Client: How does a small helical binder cover a site where greasy side chains lie among charged groups and exposed backbone? My target is a gastrotropin-like protein from Osmerus, and I have a 63-residue minibinder.

The target sequence is: MSFTGKYQMVRKENFDEYMQLHGLNNDLVKKGIDDMWVTEINQNDDFTLTKQFKNRSWTNTFTVGEHCELTSVNGVKFMTTPTIEEGKLKIQYPLYLYTAEVNGDELIETNTIFTKKGSSICYYYSKRI

The starting binder is: SNLPINMKKFNLLSEPDKKMVRETKRYYENKIRKAKSEQERQEIIKDGRKQLKKLIDLMLLKE

The two are predicted to dock like this:
Amino acid sequence: MSFTGKYQMVRKENFDEYMQLHGLNNDLVKKGIDDMWVTEINQNDDFTLTKQFKNRSWTNTFTVGEHCELTSVNGVKFMTTPTIEEGKLKIQYPLYLYTAEVNGDELIETNTIFTKKGSSICYYYSKRI
Amino acid sequence: SNLPINMKKFNLLSEPDKKMVRETKRYYENKIRKAKSEQERQEIIKDGRKQLKKLIDLMLLKE
């Protein structure tokens, strides 16, 4: 199933508890991920993943299975190897493991963070528009 | 090395985070080697030092 499409976020699950549990509820970290954003995906030879926030966008282009430079939502550059495993896109970011999958008209994304206090998963649900 | 890392902070990181930092450092080392002028080389070094510090500091938010 292709990820290509434009998806409007309609629901977040566990977001406030996720942010509070891990002490990530400071203004710098929270400011970049508090919107009900639009996700645009173009999957062809490359994979382009864009988040449209209220006042800015955040884009990474990468080749699945290859070592690539990505930029975090906070503007930090890092190397990672995006993969697709059992239909799920997986990207290890500095703070969390990102996953994405498409089921019909629904894009389901997760961020999983592991800290000394434990782990938590935040879910984002978006509908194809 | 042109890209010093604060080892006290680095040693607090998980092994997957250490791996990401090492890979990112290696990426900048490659860019430094490929620089075509001393001015470009110094700009890449300055950026690499800044970005590696930012990356480690960001990862430490989990600790």
């Amino acid at each position: 199933m292709s990820f290509t499409g434009k998806y409007q976020m309609v629901r977040k699950e566990n977001f406030d508890e996720y942010m509070q549990l891990h002490g990530l509820n400071n203004d710098l970290v929270k400011k970049g991920i508090d919107d009900m954003w639009v996700t645009e995906i173009n999957q062809n030879d490359d994979f382009t993943l864009t988040k449209q926030f209220k006042n800015r966008s955040w884009t990474n282009t990468f080749t699945v299975g290859e070592h690539c430079e990505l930029t975090s939502v906070n503007g930090v550059k890092f190397m990672t190897t995006p993969t697709i495993e059992e239909g799920k896109l997986k990207i290890q970011y500095p703070l969390y493991l990102y996953t994405a999958e498409v089921n019909g008209d629904e894009l389901i994304e997760t961020n999983t963070i592991f800290t000394k206090k434990g782990s938590s998963i935040c879910y984002y649900y978006s509908k194809r528009i | 090395s042109n890209l010093p890392i604060n080892m006290k902070k680095f040693n607090l990181l998980s092994e997957p985070d250490k791996k990401m930092v090492r890979e990112t450092k290696r990426y900048y080392e490659n860019k430094i080697r490929k620089a075509k002028s001393e001015q470009e080389r110094q700009e890449i070094i300055k950026d690499g030092r800044k970005q590696l510090k930012k990356l480690i500091d960001l990862m430490l938010l989990k600790e």

Consultant: Burying nonpolar surface generally pays, but polar groups stripped of water need new partners. Everything I say about binding is estimated from modeled structures, with no experimental test.

Binder helix 2 lays M20, E23, T24 and Y27 across target H67, E69, F78, M79, Q92 and P94. On helix 3, binder D47 and Q51 meet target K77, while K54, L55, L58, M59 and K62 stretch from target V76 past P94 and L95 to T115. Each step modifies the parent, meaning the best design so far.

Client: What happens with E23->L and L58->A?

Consultant: Predicted affinity falls sharply, and no reliable pose emerges. Binder E23 lay against target H67, and binder L58 covered target V76, P94 and L95. Alanine may leave that patch bare, though the two substitutions cannot be separated.

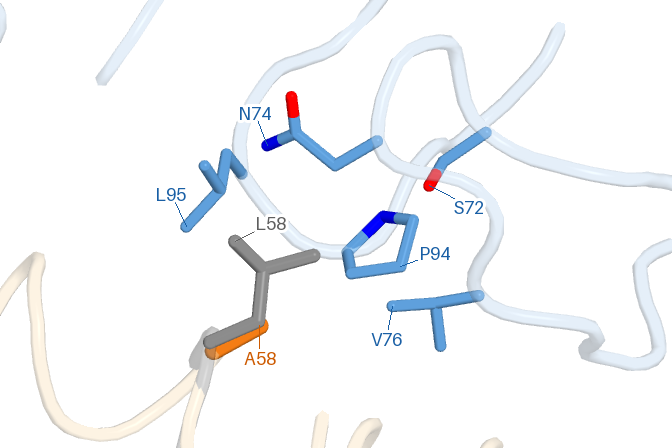
L58->A near target V76, P94 and L95, with the old side chain gray, the new one orange and target residues blue. Throughout, dashed lines are the polar contacts of just the one model drawn; a bond that most other predictions lack is treated as absent in the text.

Client: And E23->L with L61->I?

Consultant: The pair lowers predicted affinity. Binder L23 keeps target H67 and adds M79, while position 61 stays at the fringe, now grazing target H22 and L24. These contacts do not explain the loss.

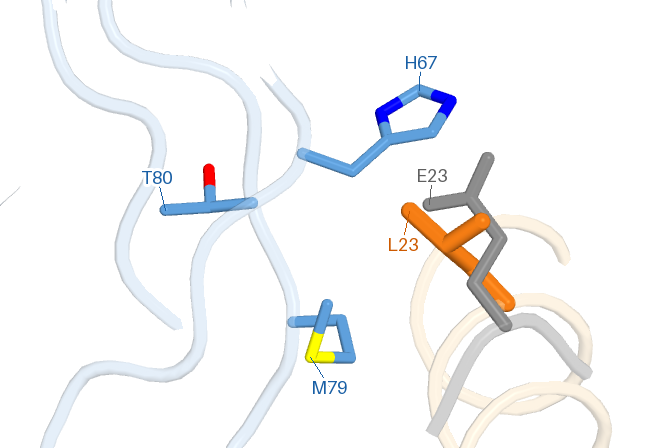
E23->L beside target H67 and M79.

Client: What about M20->Y and L58->M?

Consultant: Predicted affinity falls, and the binder docks differently. Binder Y20 keeps target F78 and P94, trades Q92 for V76 and hydrogen-bonds to S72. Binder M58 leaves target V76 and P94, lying on H22, L95 and I113. The new shapes may fit the original arrangement poorly.

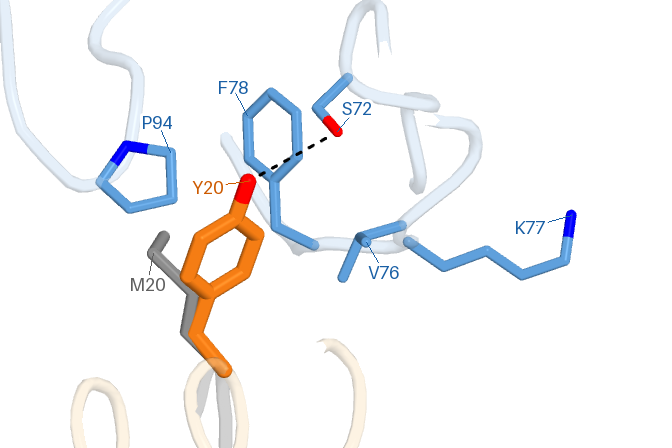
M20->Y near target S72, F78 and P94, with the old binder laid onto the new pose.

Client: Suppose the step is T24->M and Y27->K.

Consultant: There is a steep fall in predicted affinity, with no dependable pose. Binder T24 touched target F78 and hydrogen-bonded to the M79 backbone, a bond methionine's side chain cannot replace. The binder also loses the ring that lay on target E69 and M79. Either could matter.

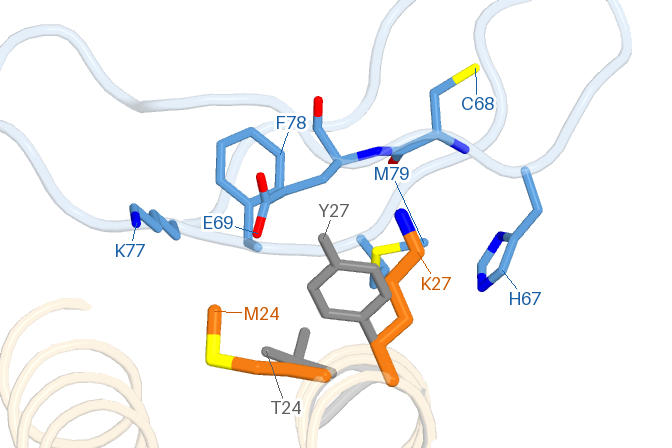
T24->M and Y27->K near target E69, F78 and M79, with the variant laid onto the parent's pose.

Client: How about E23->L, T24->F, Y27->V and Q51->M together?

Consultant: Predicted affinity plunges, and the binder's placement is uncertain. Binder T24 and Q51 hydrogen-bonded to the target backbone at M79 and K77. Nonpolar replacements could leave that backbone unsatisfied, although the substitutions at 23 and 27 may contribute.

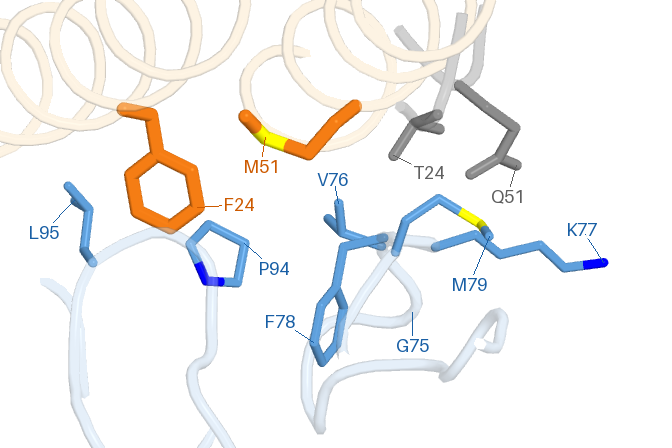
Q51->M and T24->F near target K77, F78 and M79.

Client: What do D17->E and E63->D do?

Consultant: Predicted affinity goes down. Both keep their charge and stay peripheral, binder E17 near target P94 and binder D63 near target T115 and K116. Binder T24 gains packing on target M79, but binder K62 loses its hydrogen bond to the target P94 backbone, a possible cause.

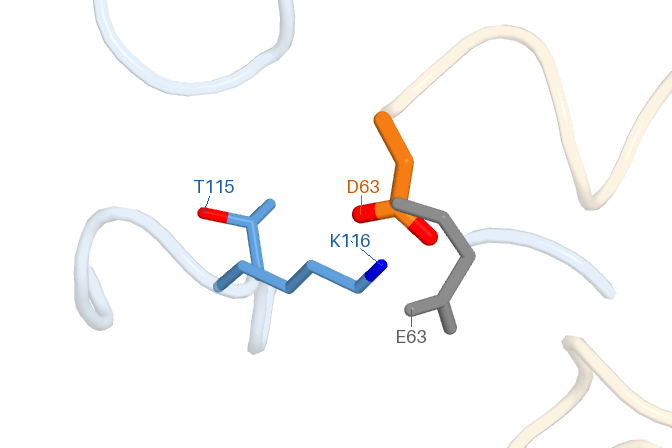
E63->D beside target T115 and K116.

Client: And E23->Y with D47->Y?

Consultant: They bring a large fall in predicted affinity. Binder Y23 still meets target H67, but binder Y47 merely rests on target K77, where aspartate formed a salt bridge. Binder K62 also leaves target I113 and T115. The missing charge pair is a plausible contributor.

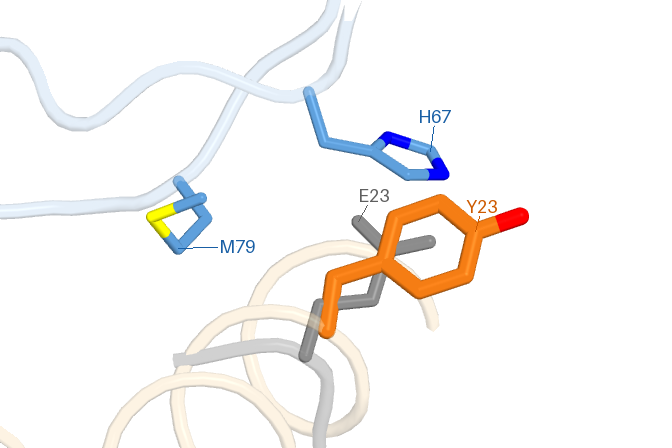
E23->Y beside target H67 and M79.

Client: What about E23->S and K53->D?

Consultant: Predicted affinity rises, making this the new parent. Binder S23 only brushes target H67 and M79, and binder position 53 has no lasting target contact before or after. A small neutral residue may sit more easily than glutamate, but neither substitution is isolated.

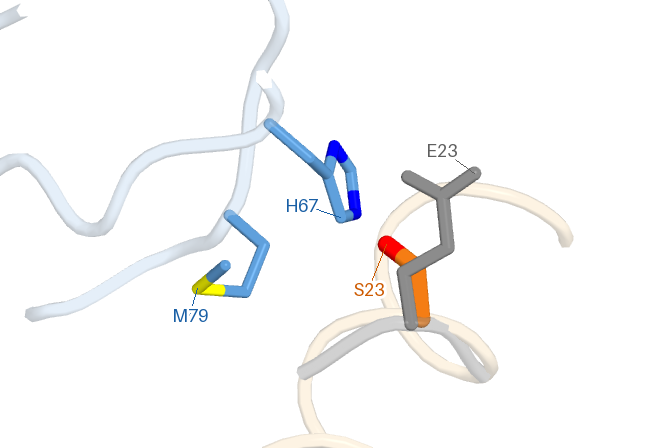
E23->S beside target H67 and M79.

Client: How does K62->V fare?

Consultant: It reduces predicted affinity. Valine keeps target L95, I113 and T115 and adds H22, but loses lysine's hydrogen bond to the P94 backbone. Other contacts shift: binder D17 gains a bond to the target L95 backbone, while binder D47 loses its salt bridge. Lysine's reach and polar tip may help hold the register.

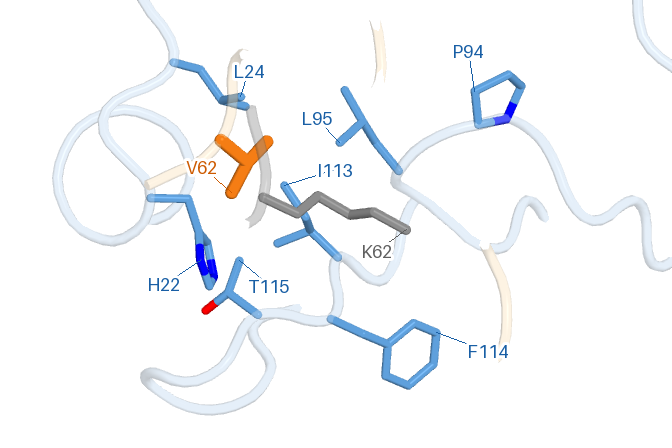
K62->V among target H22, P94, L95, I113 and T115.

Client: And M20->W?

Consultant: Predicted affinity falls heavily, with no trustworthy pose. Flexible binder M20 fitted against target F78, Q92 and P94. A rigid indole is probably too bulky there, which agrees with the shifted pose seen with tyrosine.

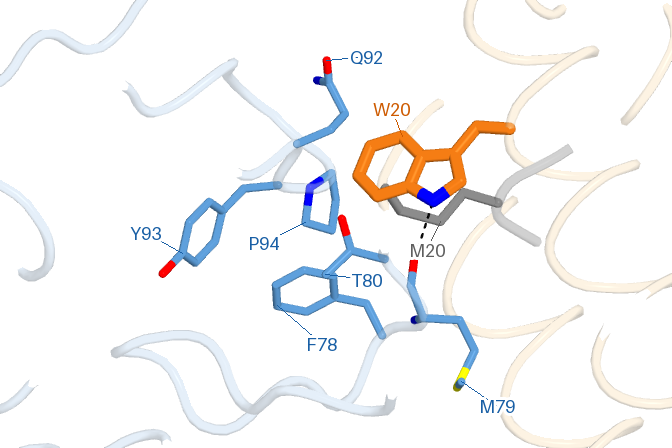
M20->W near target F78, Q92 and P94.

Client: What comes of T24->Q?

Consultant: A rise in predicted affinity, so the parent now carries Q24. Glutamine keeps threonine's hydrogen bond to the target M79 backbone, adds one to E69, and packs against F78 as the parent's threonine did not. Its longer reach and amide seem to suit this mixed surface.

Binder S23 also settles on target M79, and binder Q51 bonds to the target G75 backbone. The gain comes despite binder K31 nearing the like-charged target K77, and binder E63 losing a salt bridge to target K116.

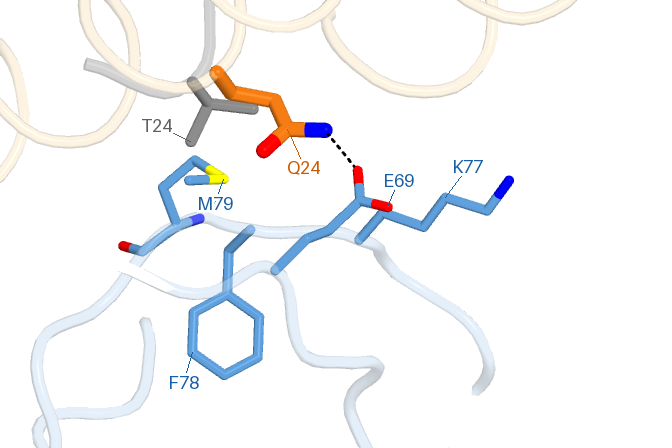
T24->Q among target E69, F78 and M79.

Client: What about E63->Q?

Consultant: Predicted affinity drops a long way, and the pose becomes unreliable. Binder E63, in the terminal loop, lay against target K116. Glutamine removes a nearby negative charge, but that modest contact hardly explains so large an effect.

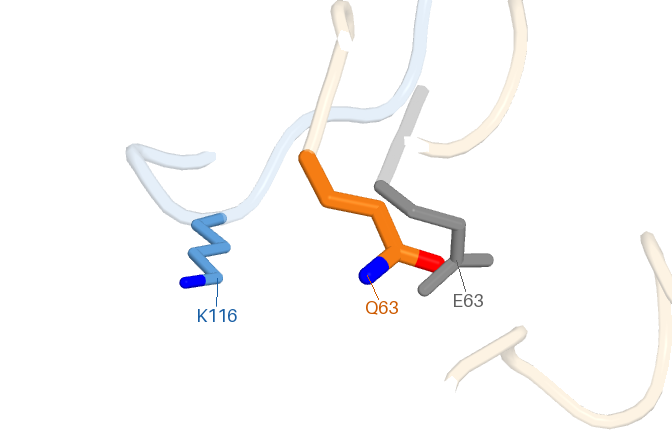
E63->Q beside target K116.

Client: And L61->F?

Consultant: The fall in predicted affinity is large. Binder L61 now rests on target L95, whereas phenylalanine only skims target N26. Binder Q51 loses its bond to target G75, and binder K62 leaves target T115. As with isoleucine, shape may matter more than greasiness.

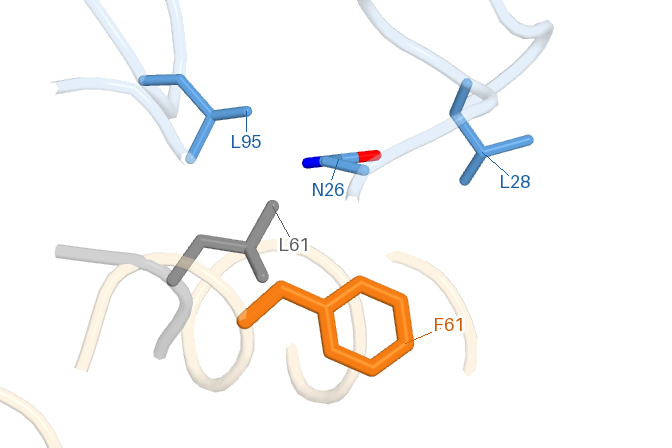
L61->F near target N26 and L95.

Client: Take S23->M, Q51->E, L58->R and L61->Y.

Consultant: Predicted affinity falls steeply, leaving no credible pose. Binder Q51 loses the amide that can donate hydrogen bonds to the target backbone, and binder R58 would bring charge to target V76, P94 and L95. The binder's contacts with target M79 from 23 and L95 from 61 are also at stake, so the cause is unresolved.

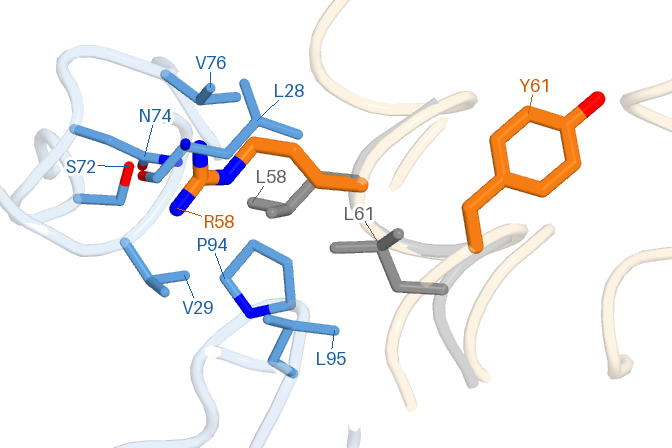
L58->R and L61->Y near target V76, P94 and L95, with the variant laid onto the parent's pose.

Client: What about Y27->H, D53->K, M59->L and E63->Q?

Consultant: Together they raise predicted affinity and become the parent. Binder H27 keeps a ring on target E69 and M79, L59 stays on target P94, and the restored K53 has no stable contact. Binder Q63 only grazes target K116, and binder M20 leaves target Q92. These contacts do not account for the gain. Since E63->Q alone was costly, its effect appears to depend on context.

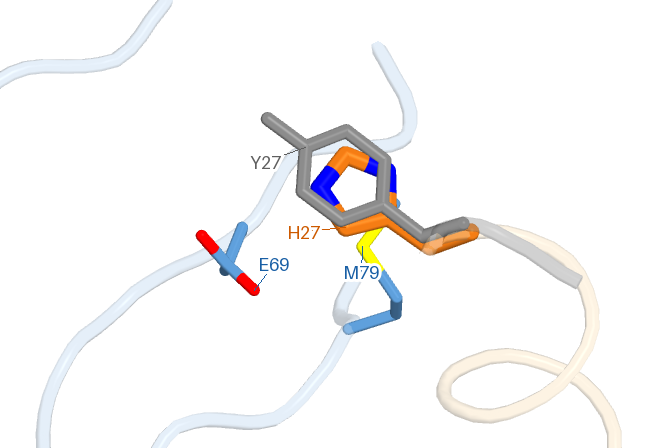
Y27->H against target E69 and M79.

Client: And H27->E, L58->H, L59->F and Q63->E?

Consultant: Predicted affinity is far lower, with no convincing pose. Binder E27 would face the like-charged target E69, H58 would bring polarity to the nonpolar patch, and F59 would add bulk at target P94. Restoring binder glutamate near target K116 does not rescue the combination.

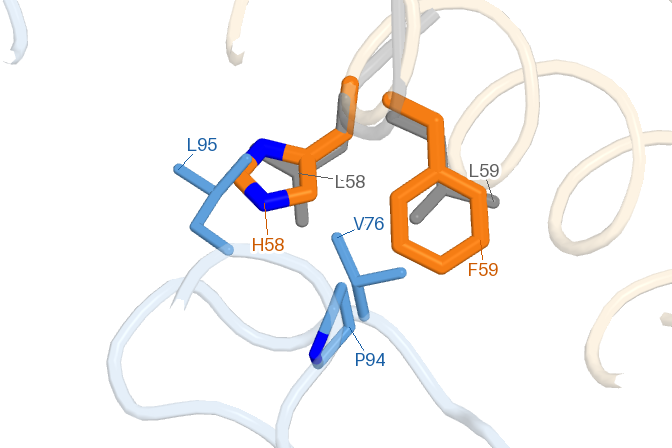
L58->H and L59->F near target V76, P94 and L95, with the variant laid onto the parent's pose.

Client: How about M20->W with H27->A?

Consultant: Predicted affinity tumbles, and the model cannot place the binder reliably. Tryptophan at binder position 20 may again crowd target F78 and P94. Alanine removes the ring over target E69 and M79, but its own cost is unknown.

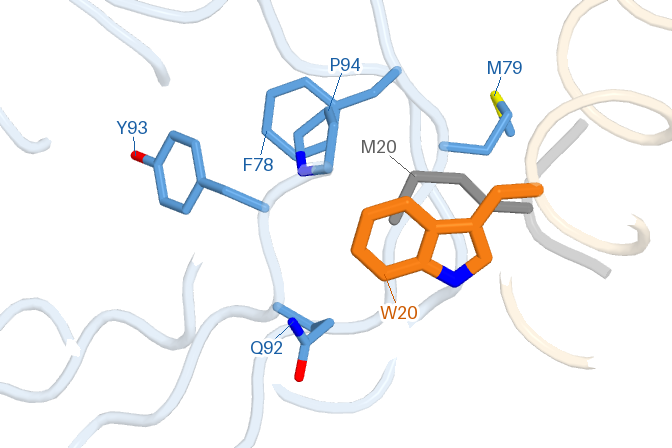
M20->W near target F78 and P94.

Client: What does K54->M do?

Consultant: Predicted affinity holds about level, and the parent keeps K54. Both side chains lie on target V76, suggesting that the contact uses lysine's hydrocarbon stem rather than its charge.

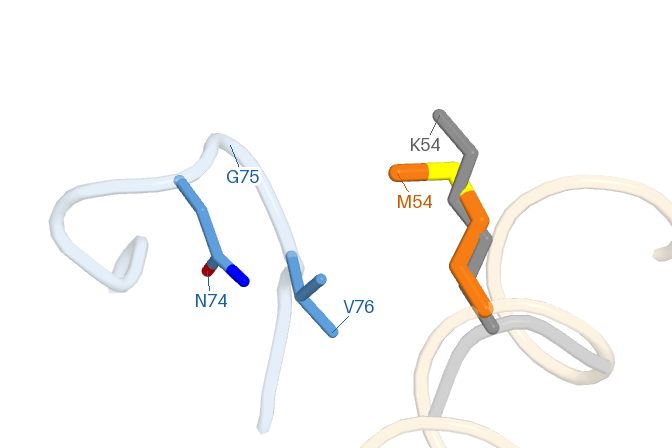
K54->M beside target V76.

Client: And D47->E with L55->W?

Consultant: Predicted affinity falls markedly, without a secure pose. Binder L55 nestled among target V76, F78 and P94, where tryptophan may not fit. Glutamate keeps the charge facing target K77, but its extra length could also disturb the salt bridge.

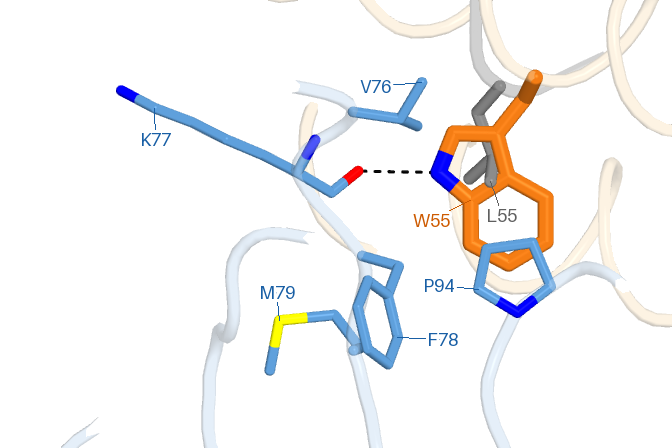
L55->W near target V76, F78 and P94.

Client: Which design comes out best?

Consultant: The one carrying E23->S, T24->Q, Y27->H, M59->L and E63->Q, with predicted affinity far above the start. In its confidently modeled interface, binder S23 hydrogen-bonds to target H67, and the backbones of binder K62 and target K116 bond to each other.

Its sequence is: SNLPINMKKFNLLSEPDKKMVRSQKRHYENKIRKAKSEQERQEIIKDGRKQLKKLIDLLLLKQ

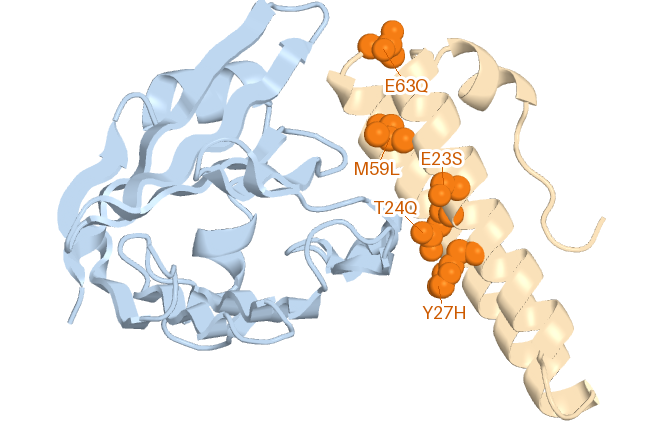
The whole final complex, with the target pale blue, the binder pale orange and side chains that differ from the start as orange spheres.

Client: So what does this target want?

Consultant: The predictions favor medium-sized aliphatic side chains on target V76, F78, P94 and L95, supplied by binder M20 and leucines at 55, 58, 59 and 61. Around these they favor polar partners: binder Q24 for target E69 and the M79 backbone, Q51 for the G75 and K77 backbone, D47 for the K77 charge, and K62 for the P94 backbone. Small serine at binder position 23 and a ring at 27 also fit, though neither was isolated, and 54 accepts lysine or methionine.

They disfavor large aromatics in the nonpolar contact, most clearly at binder positions 20 and 61, and designs that replace L58 or trade backbone hydrogen bonds for grease. Even position 63, at the edge, needs judging within the whole design.